Researcher: The target is a HEPN domain-containing protein from Bradyrhizobium.

Target sequence: MNNQVPLGILANQFWHEAVAYLRAADTLIRDASAMDTIPPTYFMMSHSLELMLKAYLLSRDVPYLEVFGLQHHILKAYEKAKSLGLVVDVEHAEAMTERLSDFHKVHLFRYPVVSKEDGSLLLRGTLVRPTEVLQIIEAIGTKISSSVMFARLNAARHGDFPTETWHMGMPAGEDADASE

Starting nanobody, numbered sequentially along the chain: QVQLQESGGGLVQAGGSLRLSCAASGRTLLIYVMGWFRQAPGKEREFVATIRTGDGSTYYTDSVKGRFTISRDNAKNTVYLQMNSLKPDDTAVYYCAATRKSDVRTTNEDEYDYWGQGTQVTVSS

Predicted starting complex, target first:
Amino acid sequence: MNNQVPLGILANQFWHEAVAYLRAADTLIRDASAMDTIPPTYFMMSHSLELMLKAYLLSRDVPYLEVFGLQHHILKAYEKAKSLGLVVDVEHAEAMTERLSDFHKVHLFRYPVVSKEDGSLLLRGTLVRPTEVLQIIEAIGTKISSSVMFARLNAARHGDFPTETWHMGMPAGEDADASE
Amino acid sequence: QVQLQESGGGLVQAGGSLRLSCAASGRTLLIYVMGWFRQAPGKEREFVATIRTGDGSTYYTDSVKGRFTISRDNAKNTVYLQMNSLKPDDTAVYYCAATRKSDVRTTNEDEYDYWGQGTQVTVSS
Repeated sequence: MNNQVPLGILANQFWHEAVAYLRAADTLIRDASAMDTIPPTYFMMSHSLELMLKAYLLSRDVPYLEVFGLQHHILKAYEKAKSLGLVVDVEHAEAMTERLSDFHKVHLFRYPVVSKEDGSLLLRGTLVRPTEVLQIIEAIGTKISSSVMFARLNAARHGDFPTETWHMGMPAGEDADASE
Repeated sequence: QVQLQESGGGLVQAGGSLRLSCAASGRTLLIYVMGWFRQAPGKEREFVATIRTGDGSTYYTDSVKGRFTISRDNAKNTVYLQMNSLKPDDTAVYYCAATRKSDVRTTNEDEYDYWGQGTQVTVSS
């Protein structure tokens, strides 16, 4: 009972973490003297986008097990969100989401891996500037924010509880996601 | 590159209400703390209220608690200050400002990077 989290509250928790990762990326961008911070910056931005899209899905009452089953597929979460009414009229948003999704699901920014083409890093002329990526993600977030806010307020007002139980950041009774 | 434009000021009788708006352009403010400051004639500019736009957390100076409400609409990239139960002491030019600091208790004007031009609020007795 005390470990049950309404979907609207869970959506807000995902949203809060998404904004935190985006702020962390902005901090690294502002300390922009070293190329060795580029991979962690892109990880934080990609993870922020994953979390805010999942927050949107939860705010639209998508069951948590379905959201969890998306794993790290940012583009799938994005397409699902659009099918549920998310309007993203941000230039380059779909192309950027697609690019980040390809790299995020293979943990490109978490591990020292290289491009499949010739072993070069993806950072060699294939990504836009981090500030531009961050600004696109911020704009996508502004299209999500109100849905999450309404879901949180509805959950608090009506006392709704999700069908899934949330423990320590993991769904109860499910296999842990092997994301590493 | 951020531009802030206040609106909604004017003349109002004591006990009345006004709603100020601060529209941002040039950049989305999702990761910012936004603040309202005010400056009465001959006085230093003082903190009124802040909001962290990402999660909606707020902070107020004591003299406006319970009367003023700061809010935001991230889709419109706009922050509002609803001012109720206005007093003559609330007469001032009101300024919108933005900072990348993450603490809503960022009350020192020197920590704010972007400023609007201000809007006059006059409360007559």

Modeller: All the structures and binding outcomes here come from prediction, and none has been measured.

Researcher: Should I expect I to Y at position 31, with R to E at position 52, to boost binding?

Modeller: No, expect a steep decline. In CDR1, the binder's I31 rests against target L22, R23 and D26, while R52 in CDR2 sits near the like-charged target R23. Glutamate could relieve that repulsion, but tyrosine may be too bulky at 31. The variant has no reliable placement, and either replacement could be responsible.

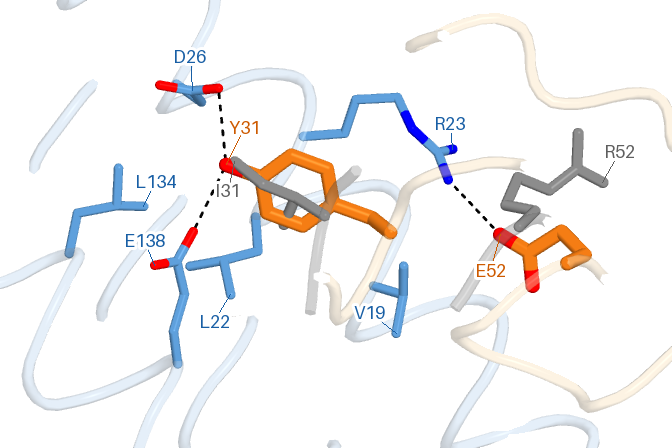
I31Y and R52E near target L22, R23 and D26, with old side chains gray, new ones orange and target residues blue. Dashes in these pictures mark polar contacts in a single prediction; only those that persist from model to model count as bonds in the text.

Researcher: Should I expect R to K at position 27 and S to Y at position 102 to leave binding intact, or change it?

Modeller: Change it, for the better, the prediction says. In CDR1, R27 forms salt bridges with target D26 and E138, whereas lysine only grazes them and Q135. In CDR3, serine meets target R23, and the larger tyrosine also covers V19. As the binder shifts, its L30 gains a backbone hydrogen bond to target E138 and its R52 leaves target R23. Added packing and less repulsion may outweigh the lost bridges, though neither replacement can take sole credit. This becomes the parent sequence.

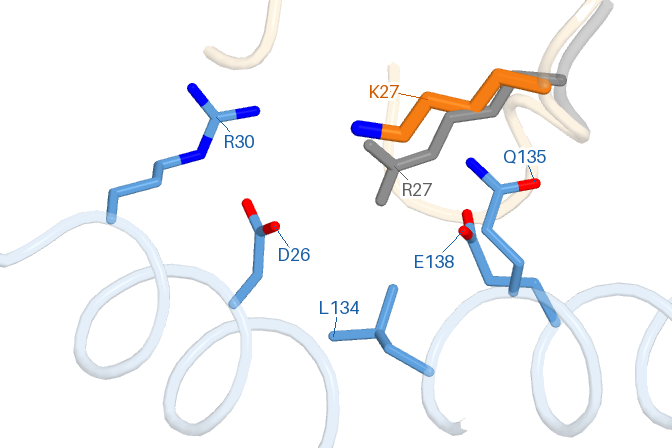
R27K beside target D26, Q135 and E138.

Researcher: What's the likely effect of K to I at position 27 with Y to Q at position 102?

Modeller: Likely a large loss in binding, with no dependable pose. Isoleucine removes a positive charge near the acidic target D26 and E138, and glutamine gives up the ring lying against target V19 and R23. Either loss could matter.

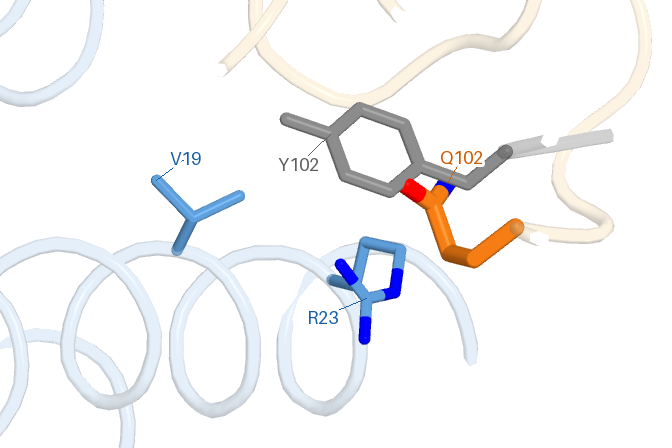
Y102Q beside target V19 and R23.

Researcher: Should I expect D to Y at position 55 and R to W at position 100 to boost binding?

Modeller: No, expect a sharp decline. D55 in CDR2 contacts target H16, and R100 in CDR3 leans on target R30 despite their matching charges. Tryptophan removes that repulsion, yet the binding arrangement becomes uncertain. One or both rings may be hard to accommodate.

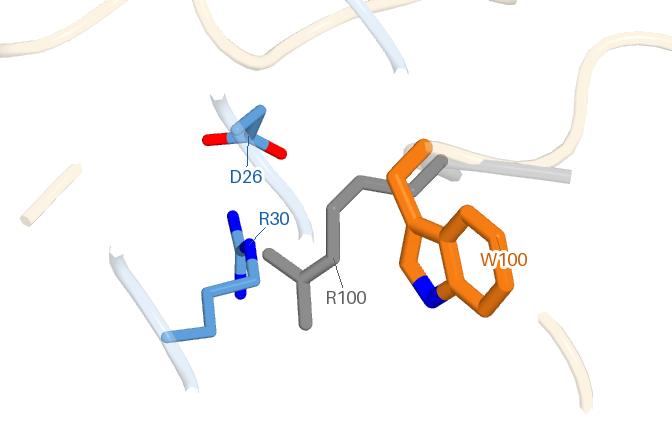
R100W near target D26 and R30, laid onto the parent's pose.

Researcher: Will T to S at position 28 and Y to F at position 102 leave binding intact?

Modeller: They change it, much for the worse, and no clear complex is predicted. In CDR1, T28 sits against target E138 and A139, and serine lacks its methyl group. Phenylalanine keeps the ring that meets target V19 and R23 but drops the hydroxyl. These contacts don't readily explain so large an effect.

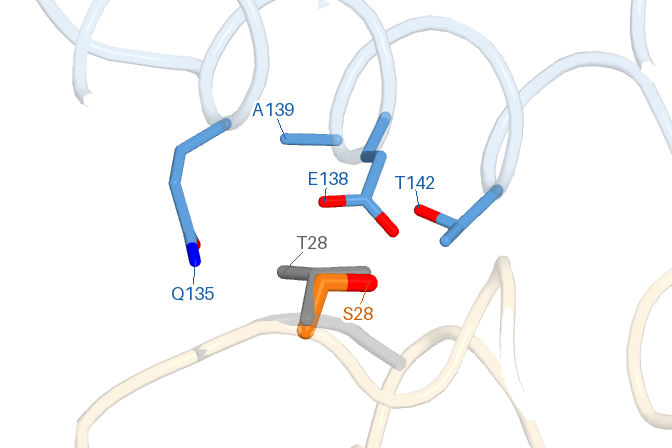
T28S near target E138, A139 and T142, laid onto the parent's pose.

Researcher: What's the likely effect of D to E at position 55 alone?

Modeller: Likely no real change in binding. Glutamate keeps the negative charge and, though one carbon longer, still contacts target H16. The binder's framework N74 gains packing against target S145, while its Y102 loses touch with target V19. The parent sequence stays.

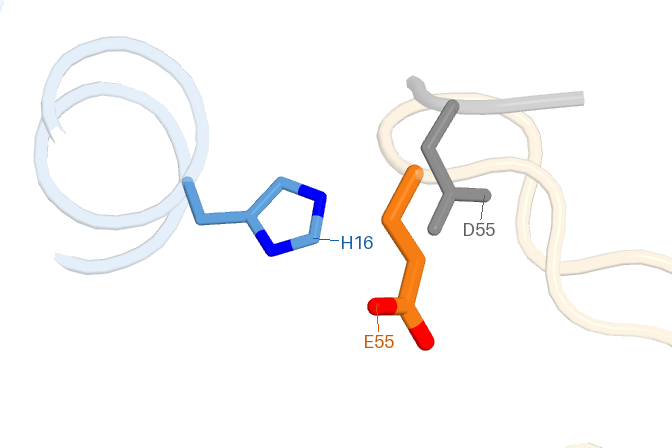
D55E beside target H16.

Researcher: Should I expect L to H at position 29 and L to I at position 30 to boost binding?

Modeller: No, expect a major decline, with the binder's position unresolved. Both are in CDR1. L29 only brushes target E138, but L30 nestles against target W15, E138 and G141, with a backbone hydrogen bond to E138. Isoleucine branches closer to the backbone and may disturb that fit, although histidine could also be the cause.

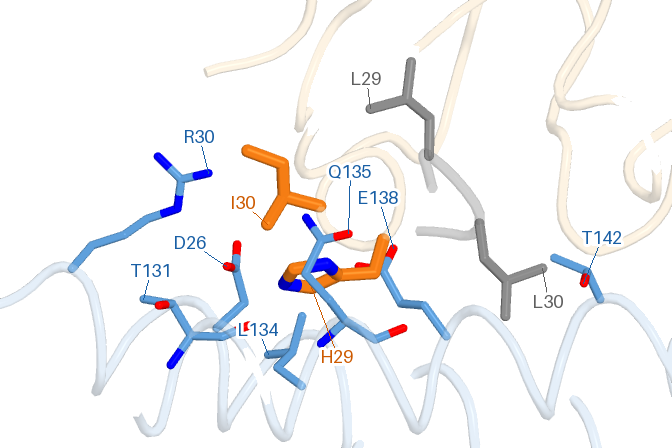
L30I and L29H near target Q135, E138 and T142, laid onto the parent's pose.

Researcher: Do L to Q at position 29 and G to R at position 54 leave binding intact, or change it?

Modeller: Change it, greatly for the worse, as modelled, leaving no trustworthy pose. Glutamine makes position 29 polar beside target E138. In CDR2, G54 hydrogen-bonds to target W15 through its backbone. Arginine there might bring an unwelcome charge near target V19 and R23, but the two effects can't be separated.

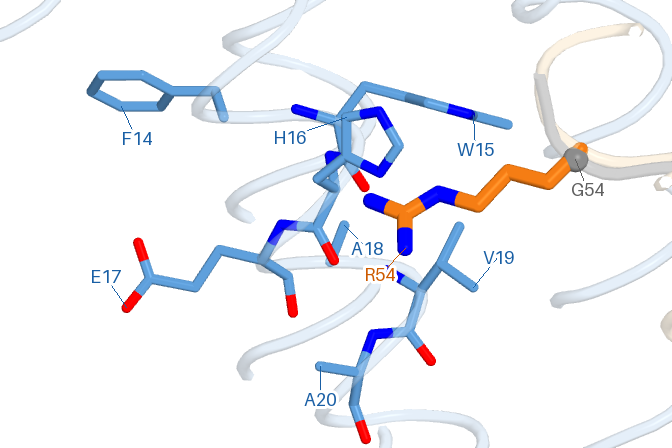
G54R near target W15, H16 and V19, laid onto the parent's pose.

Researcher: What's the likely effect of L to S at position 30 with I to Y at position 31?

Modeller: Likely a heavy loss in binding, without a settled pose. Serine removes most of the hydrophobic surface facing target W15 and G141. Tyrosine may crowd the site that I31 fills among target L22, R23, D26 and E138. Both variants with Y31 fare badly, though each has a second replacement.

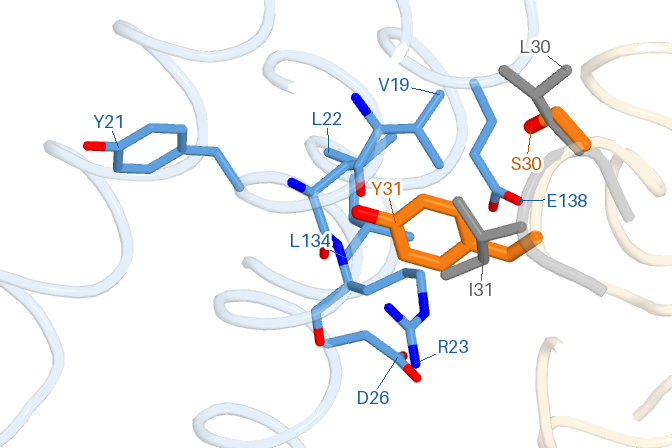
I31Y and L30S near target L22, R23, D26 and E138, laid onto the parent's pose.

Researcher: Should I expect R to E at position 100 and Y to E at position 102 to boost binding?

Modeller: No, expect a severe decline. The binder's R100 and Y102 face target R30 and R23, so acids look complementary, yet no convincing complex emerges. The acidic target D26 lies between those arginines and may repel glutamate, and the tyrosine's packing surface is gone too.

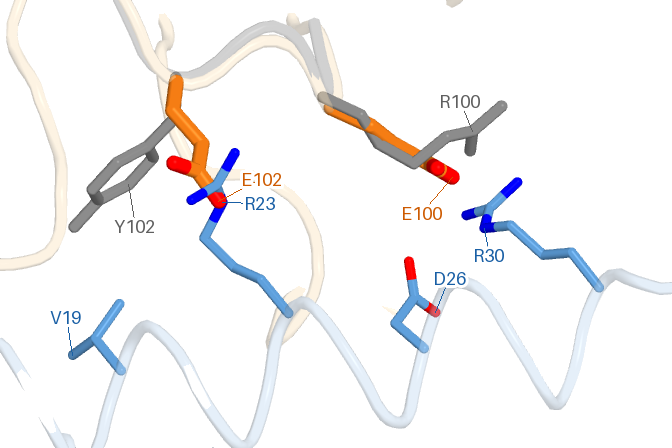
R100E and Y102E near target R23, D26 and R30, laid onto the parent's pose.

Researcher: Should G to Y at position 26 and L to F at position 29 leave binding intact, or change it?

Modeller: Leave it intact, by the prediction. In CDR1, tyrosine only skims target Q135, as glycine does. The pose moves, and position 29 goes from a glancing contact with target E138 to a backbone hydrogen bond. Neither ring adds much packing, which may explain the lack of gain. Neither is carried forward.

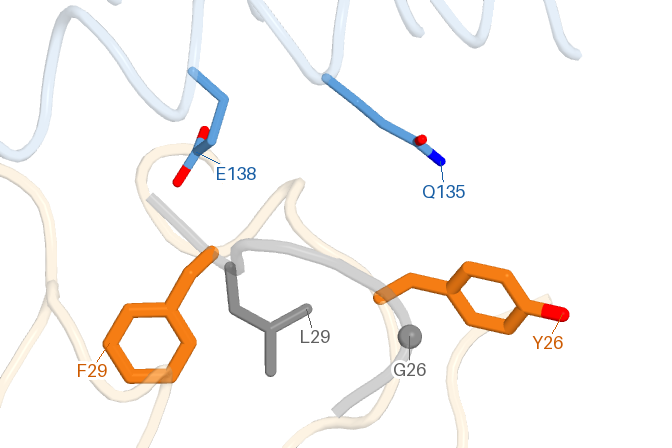
G26Y and L29F near target Q135 and E138.

Researcher: What's the likely effect of K to R at position 27 with Y to R at position 102?

Modeller: Likely a large loss in binding, with the docking left unclear. Arginine at 27 reaches target D26 and E138 in the starting design, so suspicion falls more on 102, where a positive charge replaces the ring beside target R23. That remains an inference from a paired change.

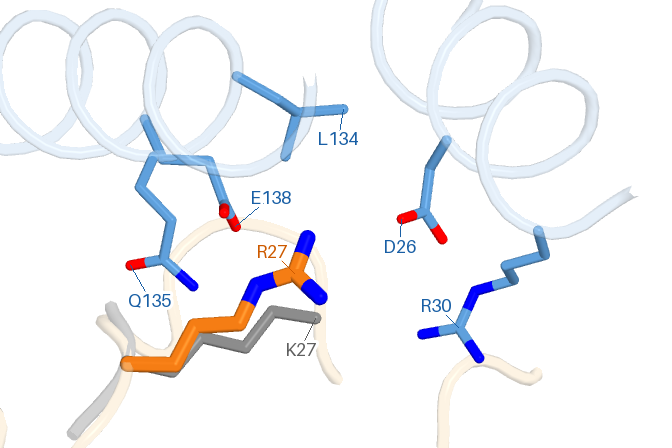
K27R near target D26 and E138, laid onto the parent's pose.

Researcher: Should I expect G to W at position 54 to boost binding?

Modeller: Yes, a boost is likely. Tryptophan keeps the backbone hydrogen bond to target W15 and adds packing against V19 and R23. Its broad ring suits both a hydrophobic valine and an arginine's long side chain. The binder repositions: K27 forms salt bridges with target D26 and E138, and T28 hydrogen-bonds to E138. Meanwhile L30 loses its backbone bond to E138, and Y102 gives up the surface that W54 now covers. This is the new parent sequence.

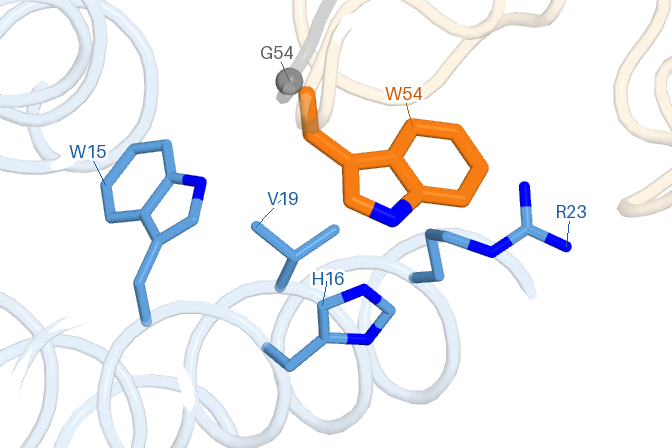
G54W beside target W15, V19 and R23.

Researcher: Should I expect R to T at position 100 to leave binding intact, or change it?

Modeller: Change it, far for the worse, with no credible pose predicted. The binder's R100 now makes a salt bridge with target D26, a hydrogen bond to T27 and a backbone bond to R23, and it lies against D26 and R30. Threonine removes the repulsion with target R30, but apparently offers too little in exchange for arginine's contacts.

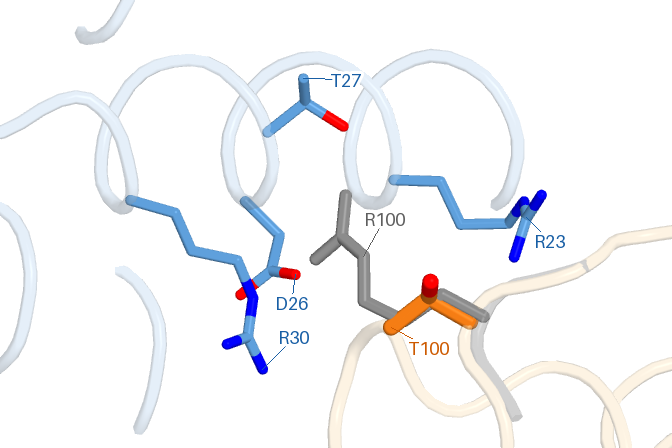
R100T near target R23, D26, T27 and R30, laid onto the parent's pose.

Researcher: What's the likely effect of D to E at position 55 with R to P at position 100?

Modeller: Likely a gain in binding. Glutamate still meets target H16. Proline gives up arginine's contacts with target D26 and T27, but keeps the backbone bond to R23 and rests on R30 without repulsion. The binder's L30 and I31 gain backbone bonds to target E138, and K27 now lies against it, although K27 loses its bridge to D26 and T28 loses its hold on E138.

Since threonine also removes the charge, proline's rigidity may be what helps, perhaps by bracing CDR3. E55 is neutral on an earlier parent, which points toward proline without proving it. Both replacements enter the parent sequence.

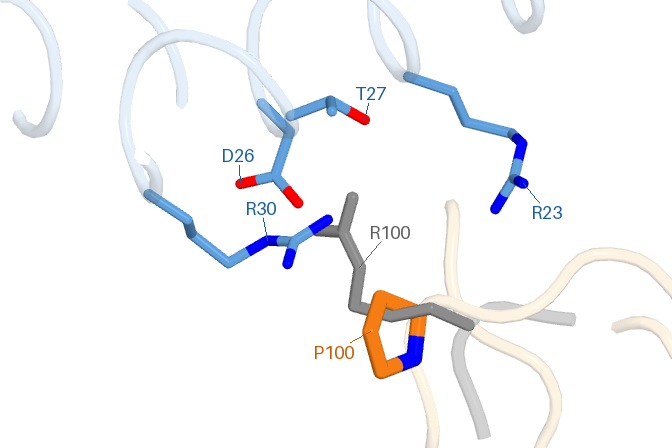
R100P near target R23, D26, T27 and R30.

Researcher: Should I expect W to V at position 54 to boost binding?

Modeller: No, expect a steep decline and an ill-defined pose. Valine is hydrophobic but probably too short to cover target V19 and R23 as tryptophan does. Glycine is tolerated in earlier parents, so valine's branching may also strain the backbone that bonds to target W15.

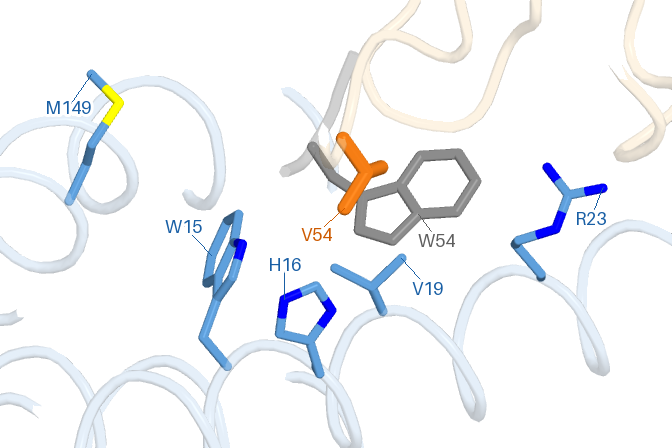
W54V near target W15, V19 and R23.

Researcher: Will Y to R at position 32 and Y to D at position 102 leave binding intact, or change it?

Modeller: Change it, much for the worse, and the predicted placement is unreliable. In CDR1, Y32 hydrogen-bonds to target D26. Arginine could pair with that acid, but would also approach target R23 and R30. The binder's Y102 hardly reaches target R23 now, so its direct contact explains little, and the cause stays open.

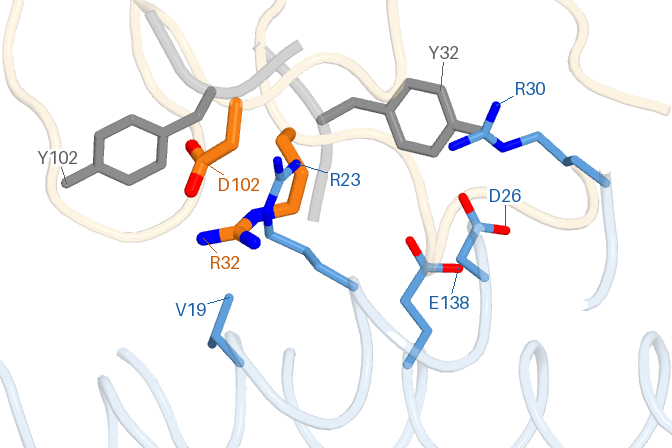
Y32R and Y102D near target R23, D26 and R30, laid onto the parent's pose.

Researcher: Which design comes out best overall?

Modeller: The last parent sequence, with R to K at 27, G to W at 54, D to E at 55, R to P at 100 and S to Y at 102. It is predicted to bind far better than the start, with a confidently modelled interface.

Final sequence: QVQLQESGGGLVQAGGSLRLSCAASGKTLLIYVMGWFRQAPGKEREFVATIRTWEGSTYYTDSVKGRFTISRDNAKNTVYLQMNSLKPDDTAVYYCAATPKYDVRTTNEDEYDYWGQGTQVTVSS

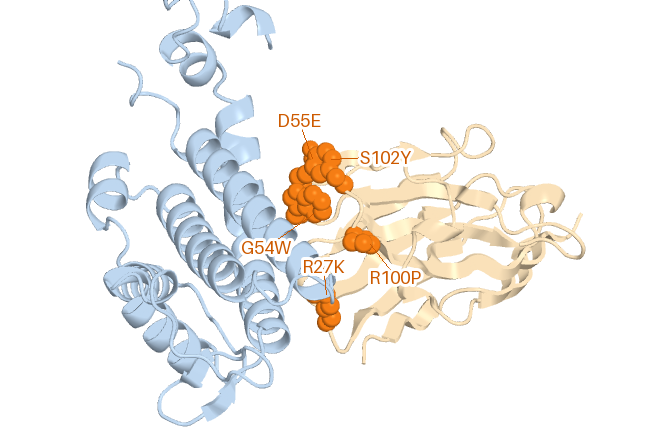
The final complex, with the target pale blue, the binder pale orange and side chains that differ from the start as orange spheres.

Researcher: So what does this target want from a binder?

Modeller: The predictions favor a close CDR1 fit against its helices. That means aliphatic L30 against target W15 and G141, and I31 against L22, R23 and D26, with the backbone of binder residues 29 to 31 bonding to target E138. Around them, the binder's K27 supplies a positive charge for E138, T28 meets A139 and T142, and Y32 hydrogen-bonds to D26.

Beyond CDR1, they favor a large aromatic at 54 over target V19 and R23, either acid at 55 beside H16, and proline at 100 against R30, seen together with E55. Framework N74 adds a hydrogen bond to target S145. Y102 is worth keeping despite its faint final contact, since every variant replacing it fares badly, always alongside another change.

They argue against valine at 54 and threonine at 100. Less certainly, from paired replacements, they discourage reshaping 30 or 31, arginine at 54, and charges at 102. Simple charge matching looks a poor guide here, probably because the target's D26 sits so close to its R23 and R30.